Interviewer: What is the target, and where does the binder sit?

Designer: It is a peptidase C39-like domain-containing protein from a Candidatus Aminicenantes bacterium. The site spans helices, strands and loops, mixing aromatic and charged side chains. All structures and binding effects here are computed, not measured.

Interviewer: The target sequence is: MIDDFIPEDNEYYRKFYEKQKKGSCGIACVAVYFHKNIKDVLRVDFPNYKGHMSIRDLHSLLILKYGLQCKWRNNHCKKTINLPPNKSAFARIQWVGKGGKFHGYSSWHEASCNTHFILIDADRFFTNDGGWAEIRWLPEYLEPGYITSYIEVPR

The starting minibinder, 63 residues long, is: MTAEEEIREIARTFRRRLERLAPYLSRGQKFRRRLDLRAALAERFPGSDLPEFIDRVVFRIRV

How do they meet?

Designer: The binder's second helix lies against target Trp95, Phe125, Trp137, Glu140 and Tyr141. Its first helix meets the target's N-terminal stretch, and its third flanks Trp137.

Interviewer: How does the mutant R20K+L35F fare?

Designer: It is disfavored by the calculation. Binder Arg20 has no stable contact, while Leu35 rests on target Trp137. A bulkier ring may fit poorly there, but the mutant cannot be placed reliably, and the mutations are not separated.

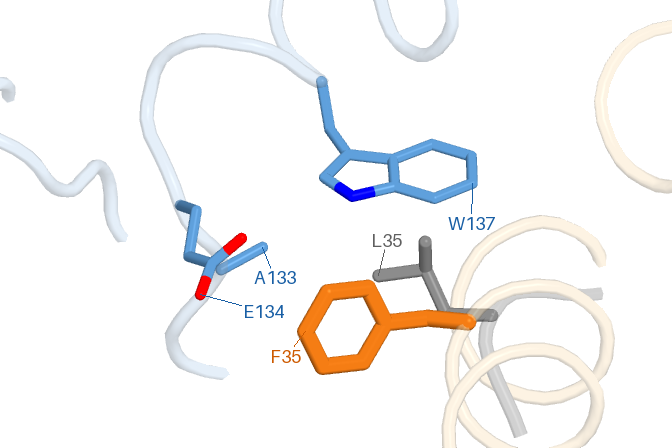
L35F near target Ala133, Glu134 and Trp137, with the old side chain gray, the new one orange and target residues blue. Each close-up shows one of several predicted models, with close polar atoms joined by dashes; only those that persist from model to model count as bonds in the text.

Interviewer: What about F14H+S26H?

Designer: The predicted effect is negative. Binder Phe14 touches target Phe5 and Pro7, and the more polar histidine holds neither. In the binder's loop, His26 reaches target Tyr17 and hydrogen-bonds to Gln20, but lacks serine's hydrogen bond to Asp129. The losses apparently outweigh the gains.

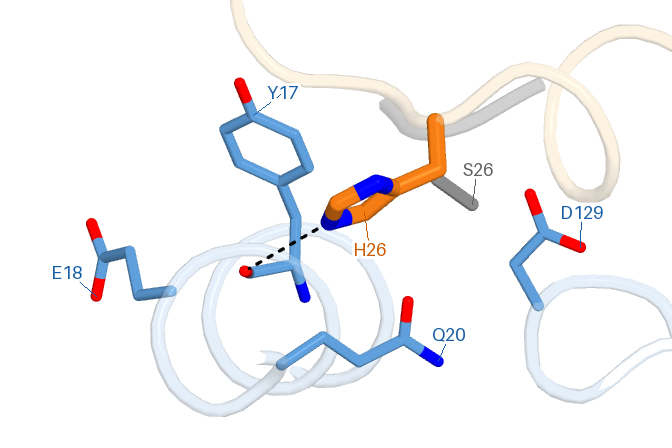
S26H beside target Tyr17, Gln20 and Asp129.

Interviewer: And S26Q+R27I?

Designer: That mutant is far less likely to bind, by the model, and has no dependable placement. Binder Arg27 lies against target Trp95 and Tyr141 and hydrogen-bonds to the backbone of Tyr141 and Glu143. Isoleucine's side chain cannot make those bonds, and glutamine may be too long to preserve Ser26's bond to target Asp129.

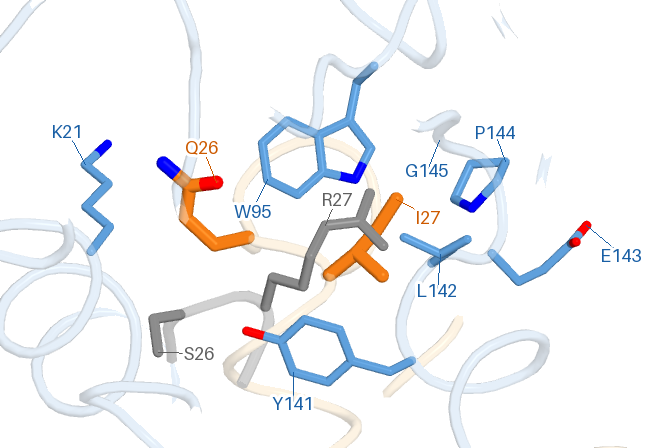
S26Q+R27I with target Trp95, Tyr141 and Glu143.

Interviewer: What does I10F+F31K do?

Designer: The calculation strongly disfavors it. Binder Ile10 touches target Ile2, while Phe31 nestles among target Phe125, Trp137, Glu140 and Tyr141. Putting a charge into that largely aromatic pocket is plausibly costly, though no trustworthy structure emerges and Phe10 may contribute.

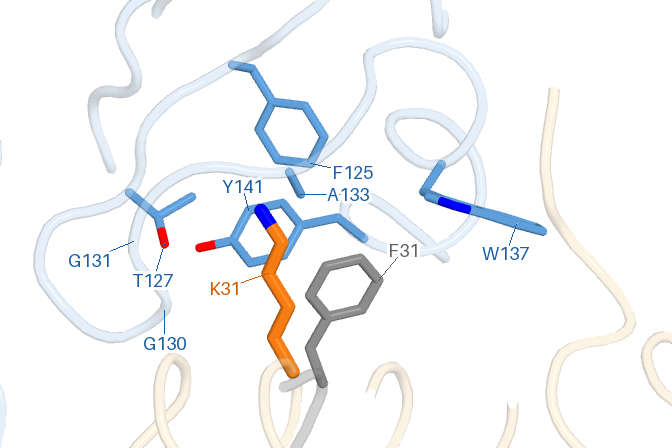
F31K laid onto the earlier design's pose, among target Phe125, Trp137 and Tyr141.

Interviewer: What happens with R27H alone?

Designer: The predicted effect is positive, and it becomes the baseline. Histidine keeps the contacts with target Trp95 and Tyr141, including the Tyr141 backbone bond, but drops the bond to Glu143. Binder Phe31 also gains target Ala133. A compact ring that can hydrogen-bond may suit these aromatic neighbors better than flexible arginine.

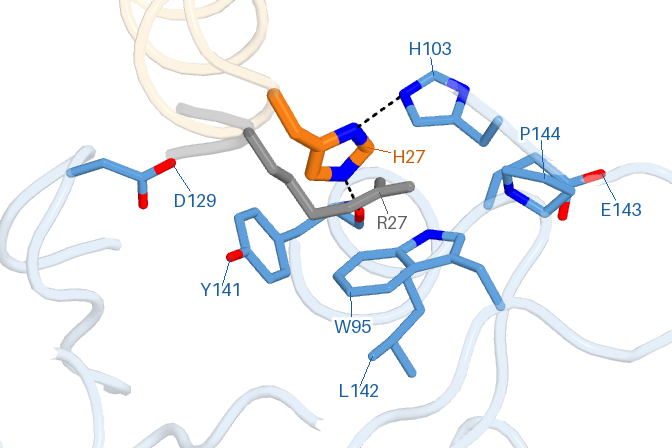
R27H beside target Trp95, Tyr141 and Glu143.

Interviewer: How about H27R+L35D?

Designer: It is strongly disfavored, with no reliable placement. Restoring Arg27 makes this the starting design plus L35D, which points to the aspartate. A short, charged side chain is probably a poor substitute for leucine against the ring of target Trp137.

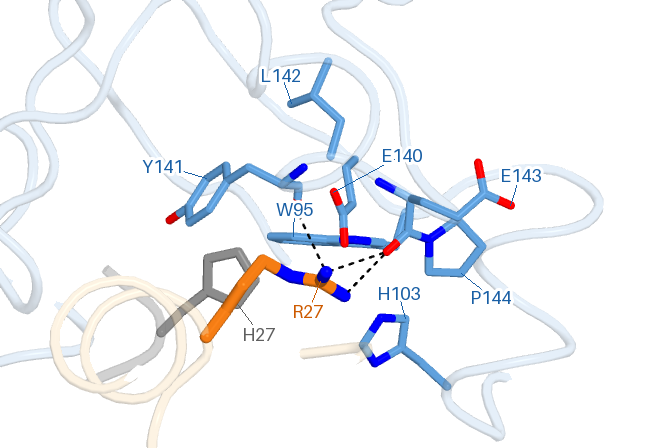
H27R near target Trp95, Tyr141 and Glu143.

Interviewer: And H27P+K30R?

Designer: Binding becomes much less likely, by the model, and the arrangement is uncertain. Binder Lys30 has no persistent partner. Proline cannot reproduce His27's hydrogen bond to target Tyr141 and may reshape the start of the second helix, although its effect is not isolated.

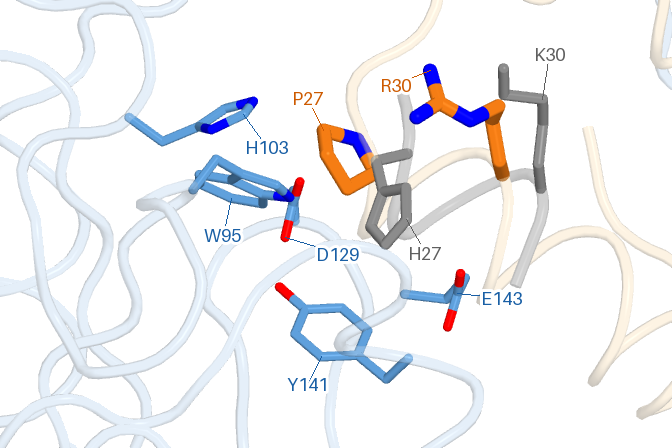
H27P+K30R with target Trp95, Asp129 and Tyr141.

Interviewer: What comes of D55E+F59K, in the third helix?

Designer: The calculation favors it, so both mutations join the baseline. Glu55 still touches target Trp137 but approaches the like-charged Glu140, and Lys59 gives up phenylalanine's contacts with both. Those changes hardly explain a gain. The benefit may be indirect: binder Arg38 forms a salt bridge with target Glu140 and no longer sits near the target's positive Arg136.

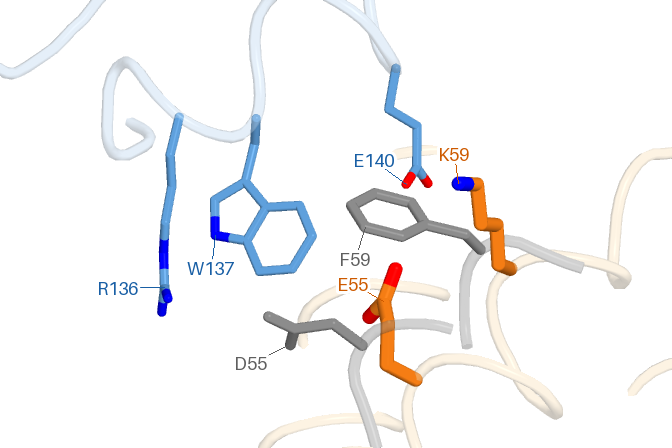
D55E+F59K beside target Arg136, Trp137 and Glu140.

Interviewer: What about F14I+R17I, in the first helix?

Designer: The predicted effect is neutral, and the baseline stays. Ile14 keeps the contact with target Phe5, and Ile17 the one with target Ile6. This patch seems to accept different sources of nonpolar surface.

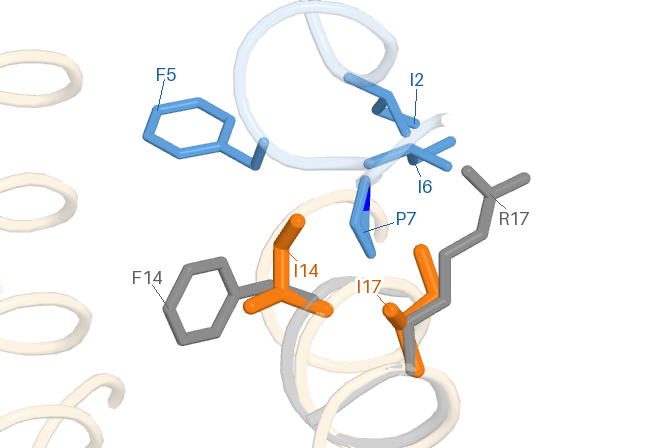
F14I+R17I near target Phe5, Ile6 and Pro7.

Interviewer: How does Q29G+D36Y come out?

Designer: It is heavily disfavored by the calculation. Binder Gln29 touches target Phe16, and Asp36 touches target Phe5. Glycine removes a side chain and can loosen a helix, while tyrosine adds considerable bulk. Without a credible structure for the mutant, either remains a possible cause.

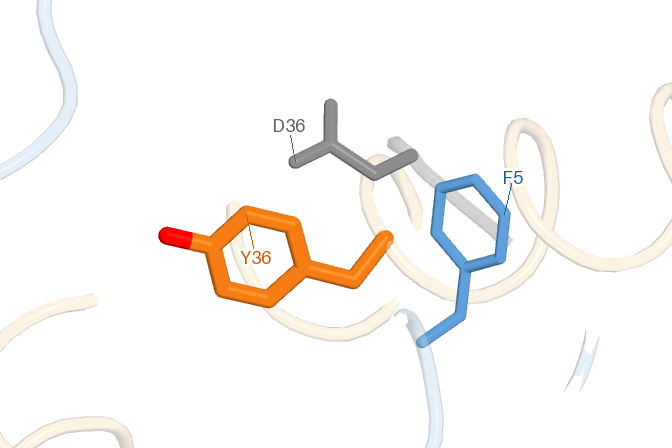
D36Y laid onto the earlier design's pose, beside target Phe5.

Interviewer: And F31L by itself?

Designer: The predicted effect is strongly negative. Leucine retains target Trp137 and Tyr141 but loses Phe125, Ala133 and Glu140. Binder His27 also loses target Trp95 and its backbone bond to Tyr141. Being hydrophobic seems insufficient here: the broad, flat ring probably fills the pocket and steadies neighboring contacts.

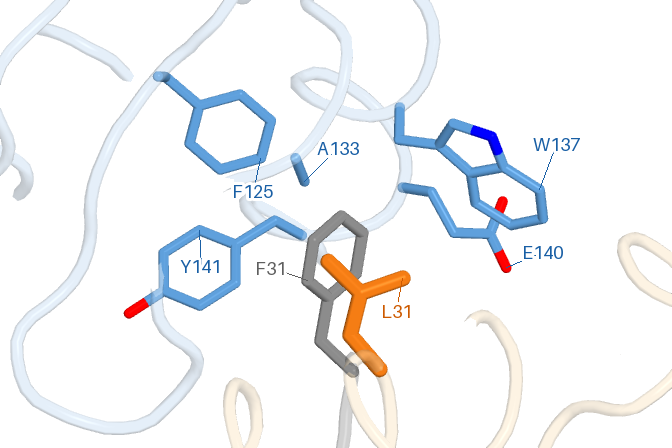
F31L among target Phe125, Ala133, Trp137, Glu140 and Tyr141.

Interviewer: What does R32W+E55D do?

Designer: This mutant is more likely to bind, by the model, and becomes the baseline. Binder Arg32 hydrogen-bonds to the backbone of target Gly130 and Trp132. Tryptophan instead spreads across target Gly130 through Ala133, touches Arg14 and hydrogen-bonds to Thr127. The binder shifts, and the restored Asp55 only grazes target Trp137. Glycines leave backbone exposed for a flat ring to cover, which may explain the gain, but removing Glu55's repulsion with target Glu140 could also help.

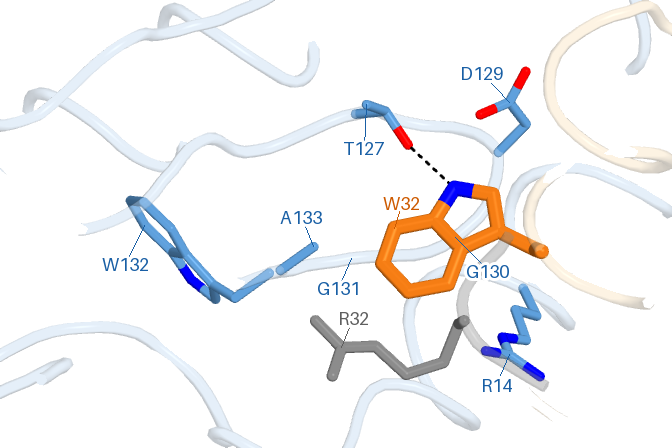
R32W with target Arg14, Thr127 and Gly130 through Ala133.

Interviewer: How about R16E+R60Q?

Designer: The calculation is essentially indifferent, so neither is kept. Neither binder position holds a target contact before or after, which probably explains why even a charge reversal matters little.

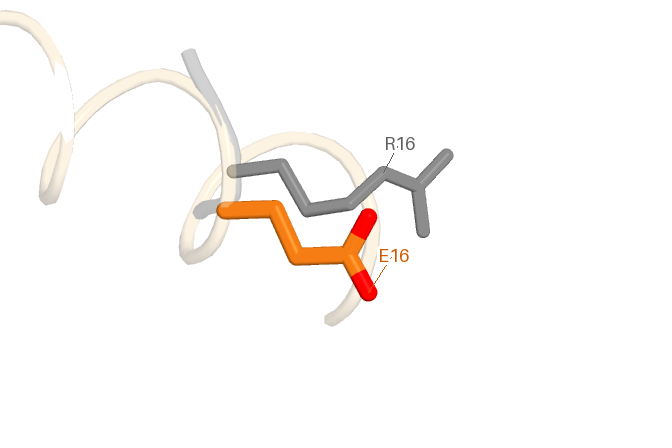
R16E, with no target residue close enough to be drawn.

Interviewer: And D36F+R62A?

Designer: The predicted effect is large and negative. In this baseline, binder Asp36 forms a salt bridge with target Arg14; phenylalanine touches target Phe5 instead. Ala62 loses arginine's faint contacts with target Glu140 and Glu143. The binder moves, separating Trp32 from target Arg14 and breaking Ser26's bond to target Asp129. New nonpolar contacts apparently cannot compensate.

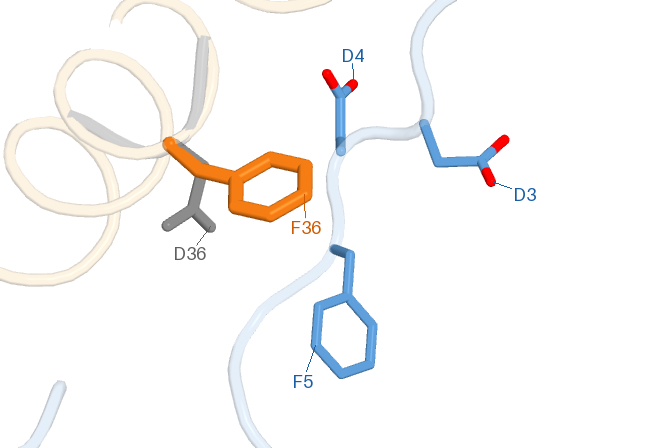
D36F near target Asp3, Asp4 and Phe5, with the old binder laid onto the new pose.

Interviewer: What happens with F31V+D55L?

Designer: It is far less likely to bind, by the model, and finds no convincing placement. Binder Asp55 only brushes target Trp137, whereas Phe31 occupies the aromatic pocket. Valine is probably too small to fill it, consistent with F31L, though Leu55 may share responsibility.

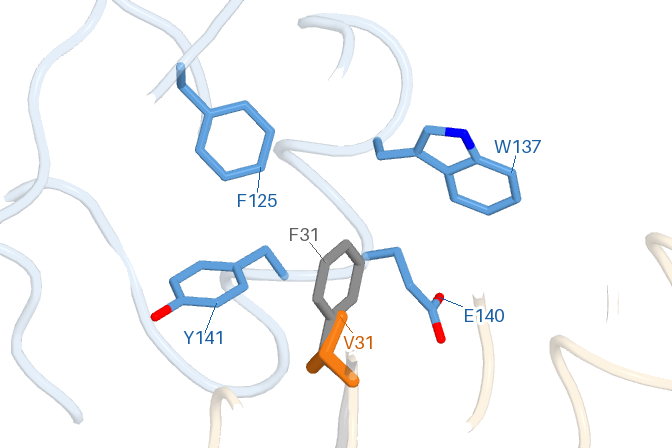
F31V among target Phe125, Trp137, Glu140 and Tyr141.

Interviewer: What about E52D?

Designer: Predicted binding is about unchanged, and the baseline stands. This third-helix position has no lasting target contact with either acidic side chain.

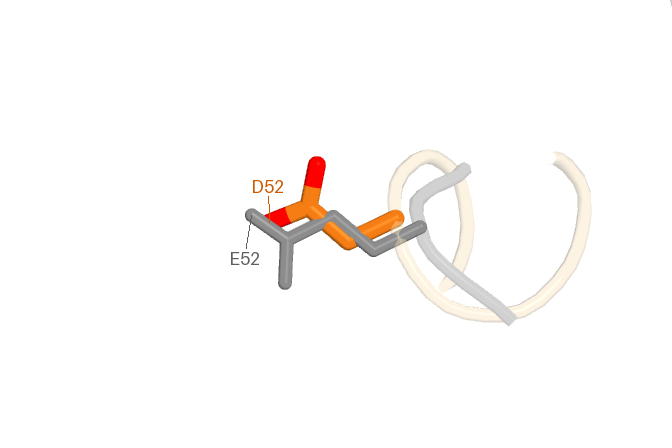
E52D, with no target residue near enough to show.

Interviewer: Which design is best overall?

Designer: The one carrying R27H+R32W+F59K, which the calculation strongly favors over the start and whose interface is confidently predicted. Its sequence is: MTAEEEIREIARTFRRRLERLAPYLSHGQKFWRRLDLRAALAERFPGSDLPEFIDRVVKRIRV

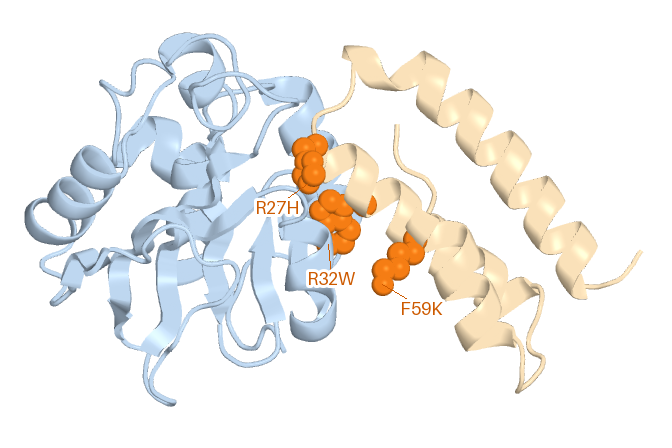
The final complex, with the target pale blue, the binder pale orange and side chains that differ from the start as orange spheres.

Interviewer: So what does this target want from a binder?

Designer: The predictions favor an interface carried by rings on the second helix. Binder Phe31 fills the pocket of target Phe125, Trp137 and Tyr141. His27 meets target Trp95 while bonding to nearby backbone, and Trp32 covers the target's glycine stretch while bonding to Thr127. Beside them, Leu35 supplies a moderately sized nonpolar partner for target Trp137.

Around that core, they favor matched polar groups: binder Ser26 with target Asp129, binder Asp36 with target Arg14, and binder Arg34 and Arg38 with target Glu140. They argue most directly against shrinking Phe31 or making position 35 acidic. Paired mutations also caution against losing hydrogen bonding at 27 or placing an aromatic ring at 36, while the changes at positions 16, 52 and 60, which lack target contacts, offer no predicted gain.